# Antibody Fv variants against a cyanobacterial GNAT family N-acetyltransferase

The target was a GNAT family N-acetyltransferase from Cyanobacteriota, its residues written without a prefix: MNNVIIKIVDFPEDFAAIKAIRITVFQEEQGVDPALEFDGKDEISQHLIAYLNQQAVGTARIRYLDNKTAKLERLAVLSTARGKGIGQQIMEKALEIIACKNIQEVVIHSQEYIKDLYEKLGFVQEGEIFIEADISHVRMKKKL

The starting Fv, with its heavy (H:) and light (L:) chains each numbered sequentially, was: VH: QITLKESGPTLVKPTQTLTLTCTFSGFGLTLPGRAVSWIRQPPGKALEWLASIWSIDKKVYNPSLKSRLTVTKDTSKNQVVLTMTNMDPVDTATYYCARLQKNALLYWGQGTLVTVSS VL: DIQMTQSPSSLSTSVGDRVTITCRASQDLVDELAWYQQKPGKAPKLLIYDADSLFSGVASRFSGSGSGTDFTFTISSLQPEDVATYFCQQAVDSILTFGQGTKLEIK

Backbone model:
């Protein structure tokens, strides 16, 4: 039985663990340039961290673009914790948090192979498939 | 240090095929998340994107020029090659290669001027 | 294709002045817009990505703002070395489109 706990944290709470997950997933696995990955916006963002059996294994970042629009980004789950629904649980929790605010729209870049999950969560594809980190992605929006 | 350098002919006759090579260092196209783009700029005019190629060999071309363009890569040599057919004097431009990541062109080569004239 | 319209096409102002350049997209980019500086005879240089994120090594007098279709690039206090042409750029669906450029000169 896997014990999954998802916390909502404000910077700098748990950020050392969040940073380690993001470096592993985005920089080491996907080759993202560090200058793009740490963009100076973490201090003003809301973060989620997921623990599996007391180990930090996943994260996402919520960034409020204005009073109406939130961007959900930096979703990462360590390879040792993938395939256990943790990414979905992070996204569900993020949507709960955003729904408690005066936000009308959530925007994401979804990996194409998990597009069906976001469609079930009420996201709609906008535009065509693009490549990021050698994986096909789509831009998706959800009206709240 | 990331660098990119364009090489190839500087003078091409109308109707000929242009072949340019981008040689880069400080990164490779063997890791995910990385791409190289080709961009040109006619003298005194705006930048025009031509093509991009990713480490997974995905290719995207400017739709208005797609029939004339081919982009390929040799990951072992850190090279990307652009081929453009049926050159015309209006194709005279400085040609750049640049590293594309997350929708931005992070690092650019110095460019090479290609003149198309008889 | 997404069209990018910059304003103004050229600008002449004084050292120390605040400079503002705008870019309008034909469709919603959210925040996915980049700004470049190109000095005469040189390759473009990335200044700003994601509308308002300053690229590594870029001076803090440069800034960007905006979302959706309307974006603004600002130099808070113009310096002599800022004489250049400035371009905005988008990449929706991996197709890159640049604005036509704004040539900045000093009076």
């Amino acid at each position: 039985m896997n014990n999954v706990i998802i916390k909502i944290v404000d910077f700098p709470e748990d950020f050392a663990a969040i940073k380690a997950i993001r470096i592993t997933v985005f920089q080491e696995e996907q080759g993202v340039d560090p200058a793009l990955e740490f963009d100076g916006k973490d201090e003003i963002s809301q973060h989620l961290i997921a623990y599996l059996n007391q180990q930090a294994v996943g994260t996402a970042r919520i960034r409020y673009l204005d009073n109406k629009t939130a961007k959900l980004e930096r979703l990462a789950v360590l390879s040792t914790a993938r395939g256990k629904g943790i990414g979905q649980q992070i996204m569900e929790k993020a949507l709960e948090i955003i729904a408690c605010k005066n936000i009308q729209e959530v925007v994401i870049h979804s990996q194409e192979y998990i597009k069906d999950l976001y469609e079930k969560l009420g996201f709609v594809q906008e535009g065509e498939i693009f490549i990021e980190a050698d994986i096909s992605h789509v831009r998706m929006k959800k009206k709240l | 240090q990331i660098t990119l350098k364009e090489s190839g002919p500087t003078l091409v006759k109308p109707t000929q095929t242009l072949t340019l090579t981008c040689t880069f260092s400080g990164f490779g196209l063997t890791l995910p998340g990385r791409a190289v783009s080709w961009i040109r700029q006619p003298p005194g005019k705006a930048l025009e994107w031509l093509a991009s190629i990713w480490s997974i060999d995905k290719k995207v071309y400017n739709p208005s020029l797609k029939s004339r363009l081919t982009v390929t890569k040799d990951t072992s040599k850190n090279q990307v090659v652009l081929t453009m057919t049926n050159m015309d004097p209006v194709d005279t431009a400085t040609y750049y290669c640049a590293r594309l990541q997350k929708n931005a062109l992070l690092y650019w080569g110095q460019g090479t001027l290609v003149t198309v004239s008889s | 294709d997404i069209q990018m319209t910059q304003s103004p096409s050229s600008l002449s102002t004084s050292v120390g002045d605040r400079v503002t350049i705008t870019c309008r997209a034909s469709q919603d980019l959210v925040d996915e817009l980049a700004w470049y500086q190109q000095k005469p005879g040189k390759a473009p240089k990335l200044l700003i990505y994601d509308a308002d994120s300053l690229f590594s090594g870029v001076a803090s007098r440069f800034s960007g703002s905006g979302s959706g279709t309307d974006f603004t690039f600002t130099i808070s206090s113009l310096q002599p070395e800022d004489v250049a042409t400035y371009f905005c750029q988008q990449a929706v669906d991996s197709i890159l489109t640049f604005g036509q450029g704004t040539k900045l000169e000093i009076k």

All structures and outcomes described here were predicted by a model, and none was measured.

## H:I56H/L:D93N

H:I56 rested against target D134, while L:D93 hydrogen-bonded to the backbone of E128, close to its negative side chain. Predicted binding was about the same, so the starting design remained the template. H:H56 added a hydrogen bond to D134, and L:N93 shed both the repulsion and the backbone bond, so gains and losses may have cancelled.

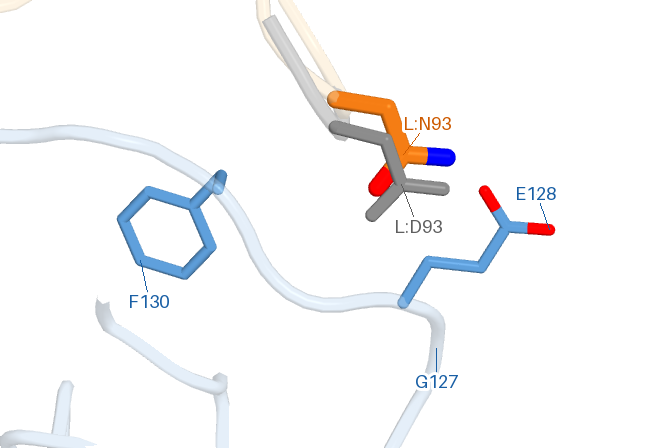
L:D93N beside G127, E128 and F130, with the old side chain gray, the new one orange and target residues blue. Here and below, any dashes link polar atoms that lie close in one sampled model; the text follows the consensus of the predictions, so the two can differ.

## H:G33A/H:R34D

In CDR-H1, H:G33 shared a backbone hydrogen bond with Q30, and H:R34 bonded to the backbone of G31. This mutant was predicted to bind far better and became the template. H:A33 kept its bond and nestled against G31, V32 and A133, H:D34 only grazed the target, and H:P32 gained a backbone bond to D134. The added methyl group plausibly filled a small gap, though neither mutation was tried alone.

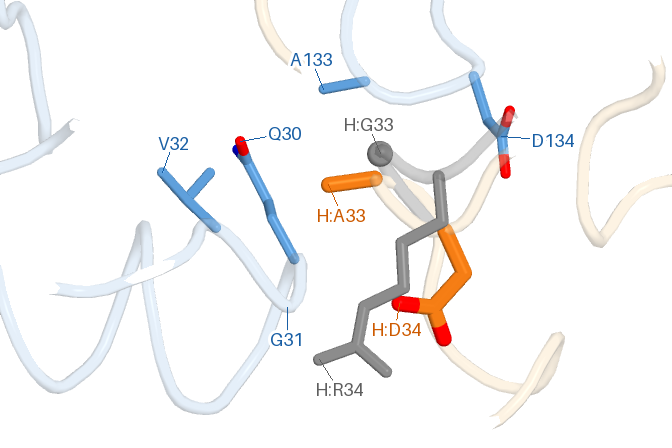
H:G33A/H:R34D with target Q30, G31, V32, A133 and D134.

## H:I56K/L:I95R

H:I56 lay against D134, and L:I95 had no stable contact. The model predicted far better binding, and both mutations were carried forward. H:K56 made a backbone hydrogen bond to D134, while L:R95 formed a salt bridge with E128. Positive charge probably suited this acidic stretch, although the two contributions could not be separated.

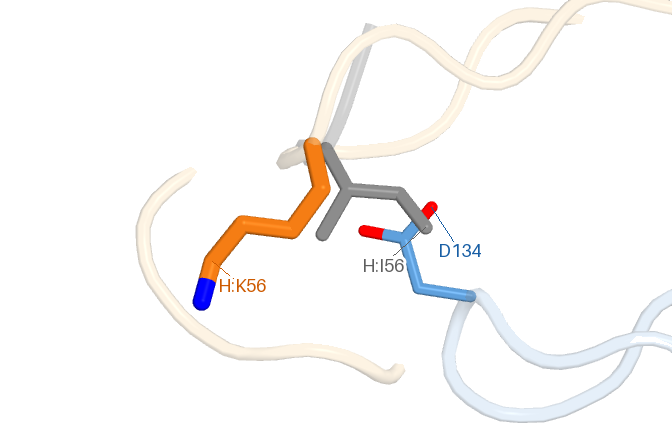
H:I56K with target D134.

## H:A33N/H:K58P/H:K102E

H:A33 sat against G31 and V32, H:K58 touched I131 and bonded to S136, and H:K102 met L36 near the positive R74. Predicted binding was far worse, leaving the template unchanged. H:N33 added a bond to Q30, but H:P58 exchanged the lysine's contacts for D134, H:E102 lay near the negative E132, and H:R99 lost its salt bridge with D33. Crowding, proline's backbone constraint or the new repulsion could each have contributed.

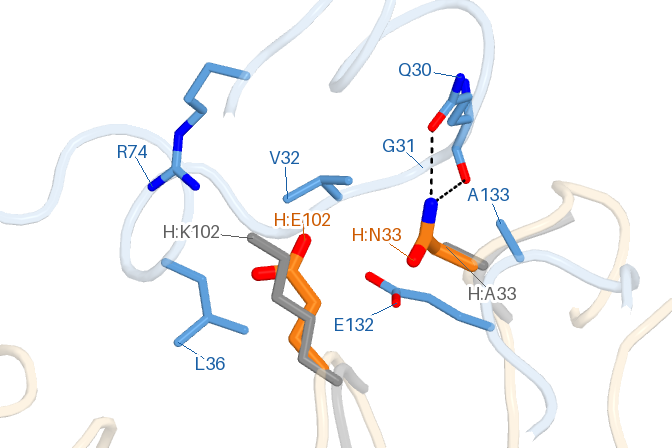
H:A33N/H:K102E with target Q30, V32, L36, R74 and E132.

## L:D93Y

In this template, L:D93 only brushed F130. The tyrosine mutant was predicted to bind better and was kept. Its ring lay across G127, E128 and F130, probably covering surface that the short aspartate could not reach.

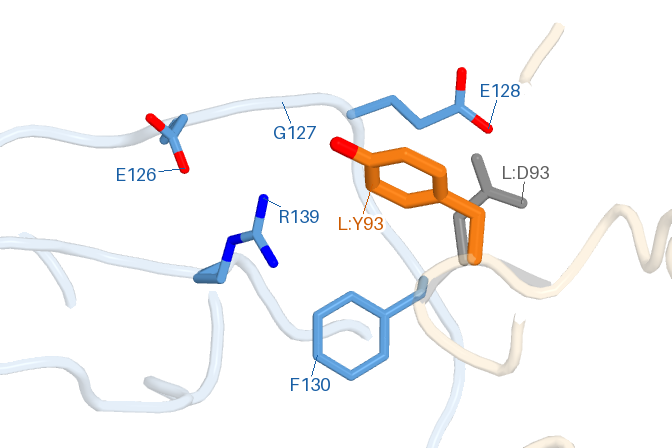
L:D93Y with target G127, E128 and F130.

## H:L31K/H:K58I

H:L31 contacted Q30 and G31, and H:K58 contacted I131 and D134. The prediction hardly moved, and the template stood. Both replacements preserved those contacts, and H:K31 added a hydrogen bond to the E128 backbone, with no evident net benefit.

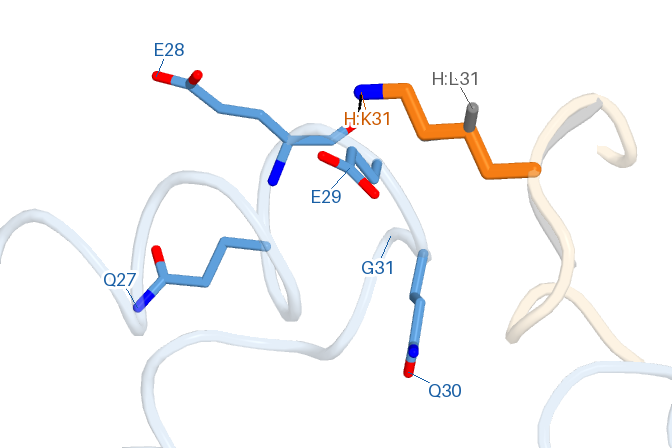
H:L31K with target E28, Q30 and G31.

## H:A33N/L:V92E/L:Y93Q

H:A33 fitted against G31, V32 and A133, L:V92 skimmed F130 and R139, and L:Y93 covered G127, E128 and F130. The mutant was predicted to bind far worse and was dropped. L:E92 gained a salt bridge with R139 and H:N33 another bond to Q30, but L:Q93 reached only E128. Asparagine at H:33 had now appeared in two large losses, suggesting, without proving, that it was too big.

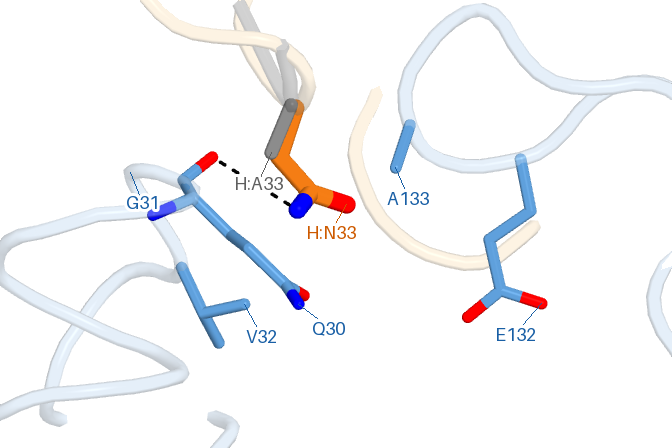
H:A33N with target Q30, G31, V32 and A133.

## H:D34Y/L:D28F

H:D34 made glancing contact with Q30 and G31. L:D28, near the acidic E126, had a salt bridge with K141 and a backbone bond to R139. Modelled binding became far worse, so neither mutation was kept. H:Y34 leaned on G31, but L:F28 lost both polar links, and L:E32 lost its bridge to K71. Weaker pairing with the target's basic patch was a likely cause.

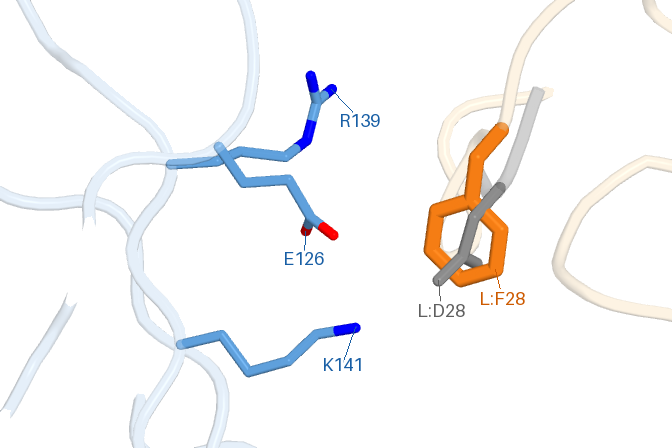
L:D28F with target E126, R139 and K141.

## L:V30F/L:Y49R

L:V30 touched V107 and R139, while framework residue L:Y49 bonded to the A35 backbone and lay along L36 and D39. The pair was predicted to bind worse and was set aside. L:R49 reproduced the tyrosine's contacts. L:F30 extended to K141, whose salt bridge with L:D28 disappeared, perhaps displaced by the ring.

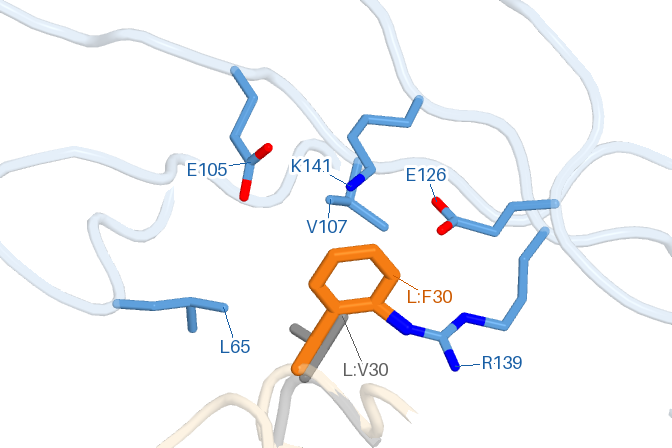
L:V30F with target V107, R139 and K141.

## H:K58L/L:S94Y

H:K58 rested on I131 and D134, and L:S94 hydrogen-bonded to the I131 backbone. Far worse binding was predicted, and the template was retained. L:Y94 traded that bond for contact with F130 and I131, H:L58 scarcely reached I131, and H:P32 and H:K56 lost their backbone bonds to D134. The bulky tyrosine may have shifted this target segment, though the leucine could also have mattered.

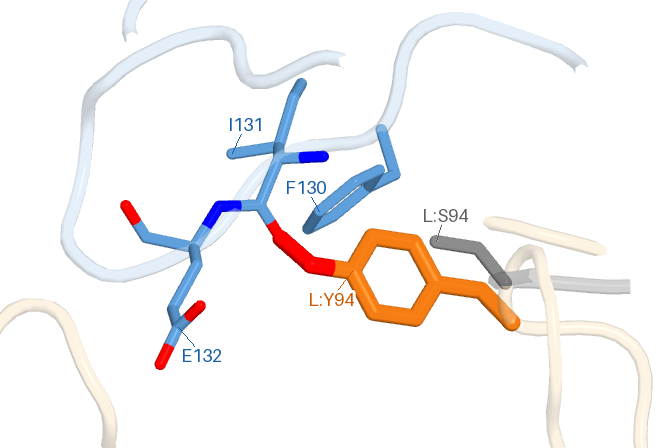
L:S94Y with target F130, I131 and E132.

## L:L54R

L:L54, in CDR-L2, had no lasting contact with the target. Predicted binding was essentially unchanged, and the mutation was not adopted. The arginine found no partner either, which probably explained the indifference.

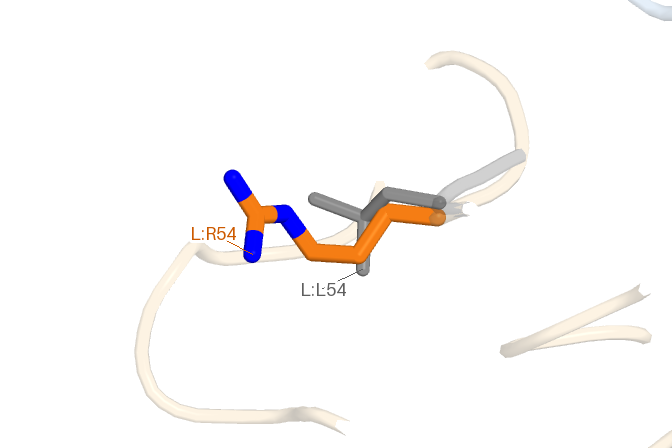
L:L54R, with no target residue near enough to draw.

## H:A33S/H:N103Q/L:Y93N

H:A33 adjoined G31, V32 and A133, H:N103 grazed F130 and I131, and L:Y93 spanned G127, E128 and F130. The mutant was predicted to bind about as well as the template, which stayed. H:S33 added a bond to the Q30 backbone, H:Q103 remained peripheral, and L:N93 touched only E128. Serine was apparently small enough to fit. The contacts did not clearly explain why losing the tyrosine carried no net cost.

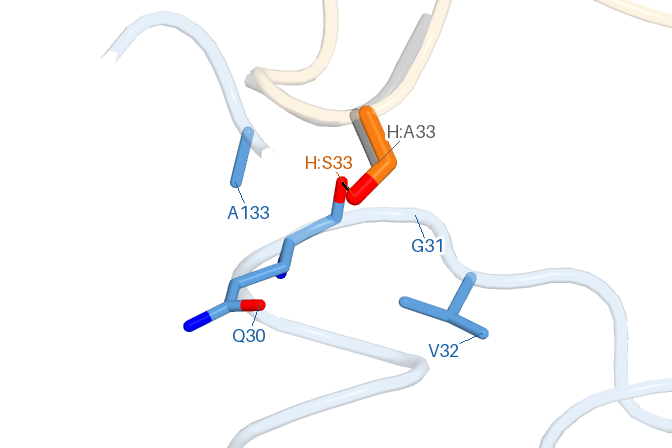
H:A33S with target Q30, G31, V32 and A133.

## H:D57S/L:V30T/L:V92L

H:D57 had no regular partner, L:V30 met V107 and R139, and L:V92 lightly touched F130 and R139. Better binding was predicted, and all three mutations entered the template. H:S57 and H:K58 gained backbone bonds to D134, L:T30 hydrogen-bonded to R139 while keeping V107, and L:L92 settled against R139. Removing a negative charge near D134 and fitting R139 more closely may both have helped.

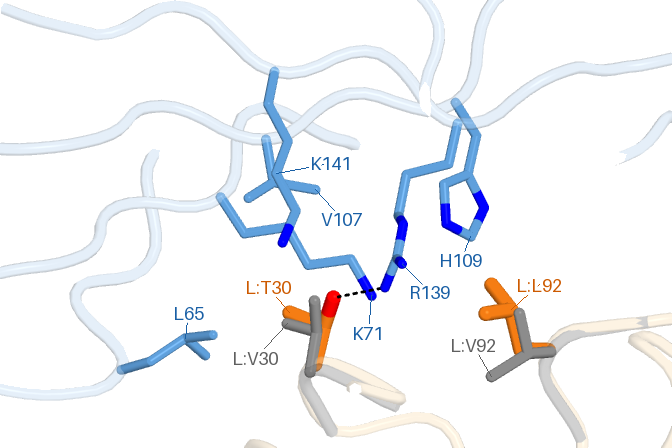
L:V30T/L:V92L with target V107, H109 and R139.

## H:P32V/L:L92F

H:P32 lay against Q30 and A133 and shared a backbone bond with D134, while L:L92 contacted R139. This mutant was predicted to bind worse and was discarded. Both new residues kept those contacts, and H:V32 added a backbone bond to Q30, but H:S57 lost its bond to D134 and L:T30 its bond to R139. A less rigid CDR-H1 or the larger ring may have disturbed these neighbours.

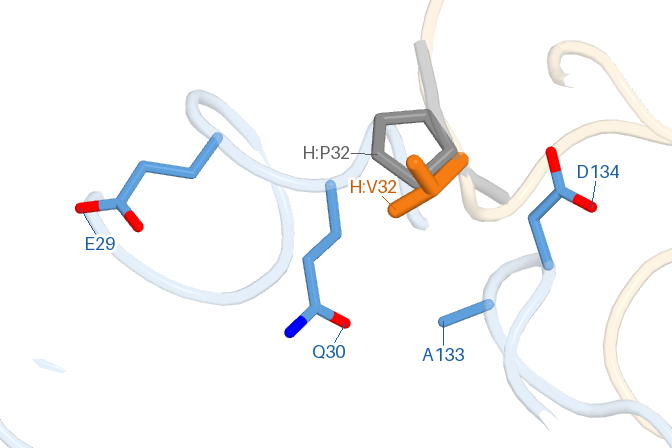
H:P32V with target Q30, A133 and D134.

## H:R99W/H:L106I

In CDR-H3, H:R99 formed a salt bridge with D33, and H:L106 touched D33 and L36. The prediction was for worse binding, so the template held. H:W99 lay against D33 without a charge to pair with it, and H:I106 kept only L36. The looser hold on D33 probably outweighed contacts gained elsewhere.

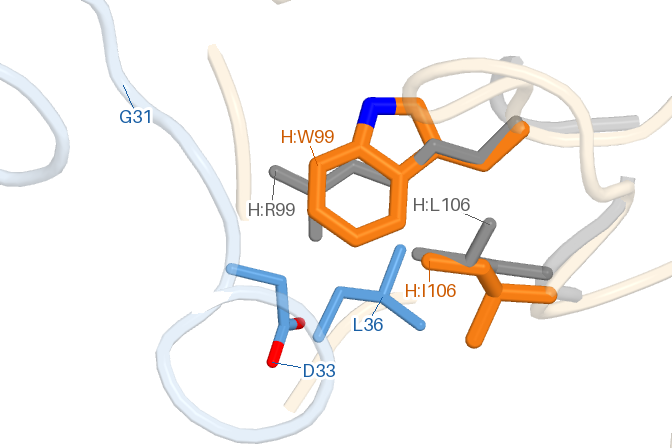
H:R99W/H:L106I with target G31, D33 and L36.

## The final template

The best design carried H:G33A/H:R34D/H:I56K/H:D57S and L:V30T/L:V92L/L:D93Y/L:I95R. It was predicted to bind far better than the start, with a confidently modelled interface.

Its sequence was: VH: QITLKESGPTLVKPTQTLTLTCTFSGFGLTLPADAVSWIRQPPGKALEWLASIWSKSKKVYNPSLKSRLTVTKDTSKNQVVLTMTNMDPVDTATYYCARLQKNALLYWGQGTLVTVSS VL: DIQMTQSPSSLSTSVGDRVTITCRASQDLTDELAWYQQKPGKAPKLLIYDADSLFSGVASRFSGSGSGTDFTFTISSLQPEDVATYFCQQALYSRLTFGQGTKLEIK

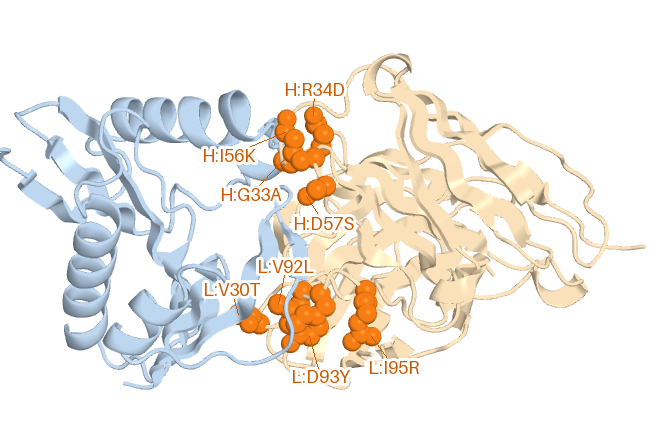
The final complex, with the target pale blue, the binder pale orange and side chains that differ from the start as orange spheres.

## What this target wanted from a binder

On the heavy chain, the predictions favored a close fit to target Q30–V32 and A133–D134: proline at H:32, a small alanine or serine at H:33, and backbone bonds to D134 from H:K56, H:S57 and H:K58. They also favored keeping H:R99 and H:L106 against D33.

On the light chain, they favored acidic residues at L:28, L:31 and L:32 facing K141, R63 and K71, and arginine at L:95 facing E128. Threonine at L:30 and leucine at L:92 suited R139, serine at L:94 held the I131 backbone, and tyrosine at L:93 gave the only gain traced to a single mutation.

The predictions disfavored mutants with asparagine at H:33 or aromatic rings at L:28, L:30, L:92, L:94 or H:99, although each came with other mutations. New contacts generally did not compensate in mutants that broke the salt bridges to D33 or K141, or the backbone bonds to D134.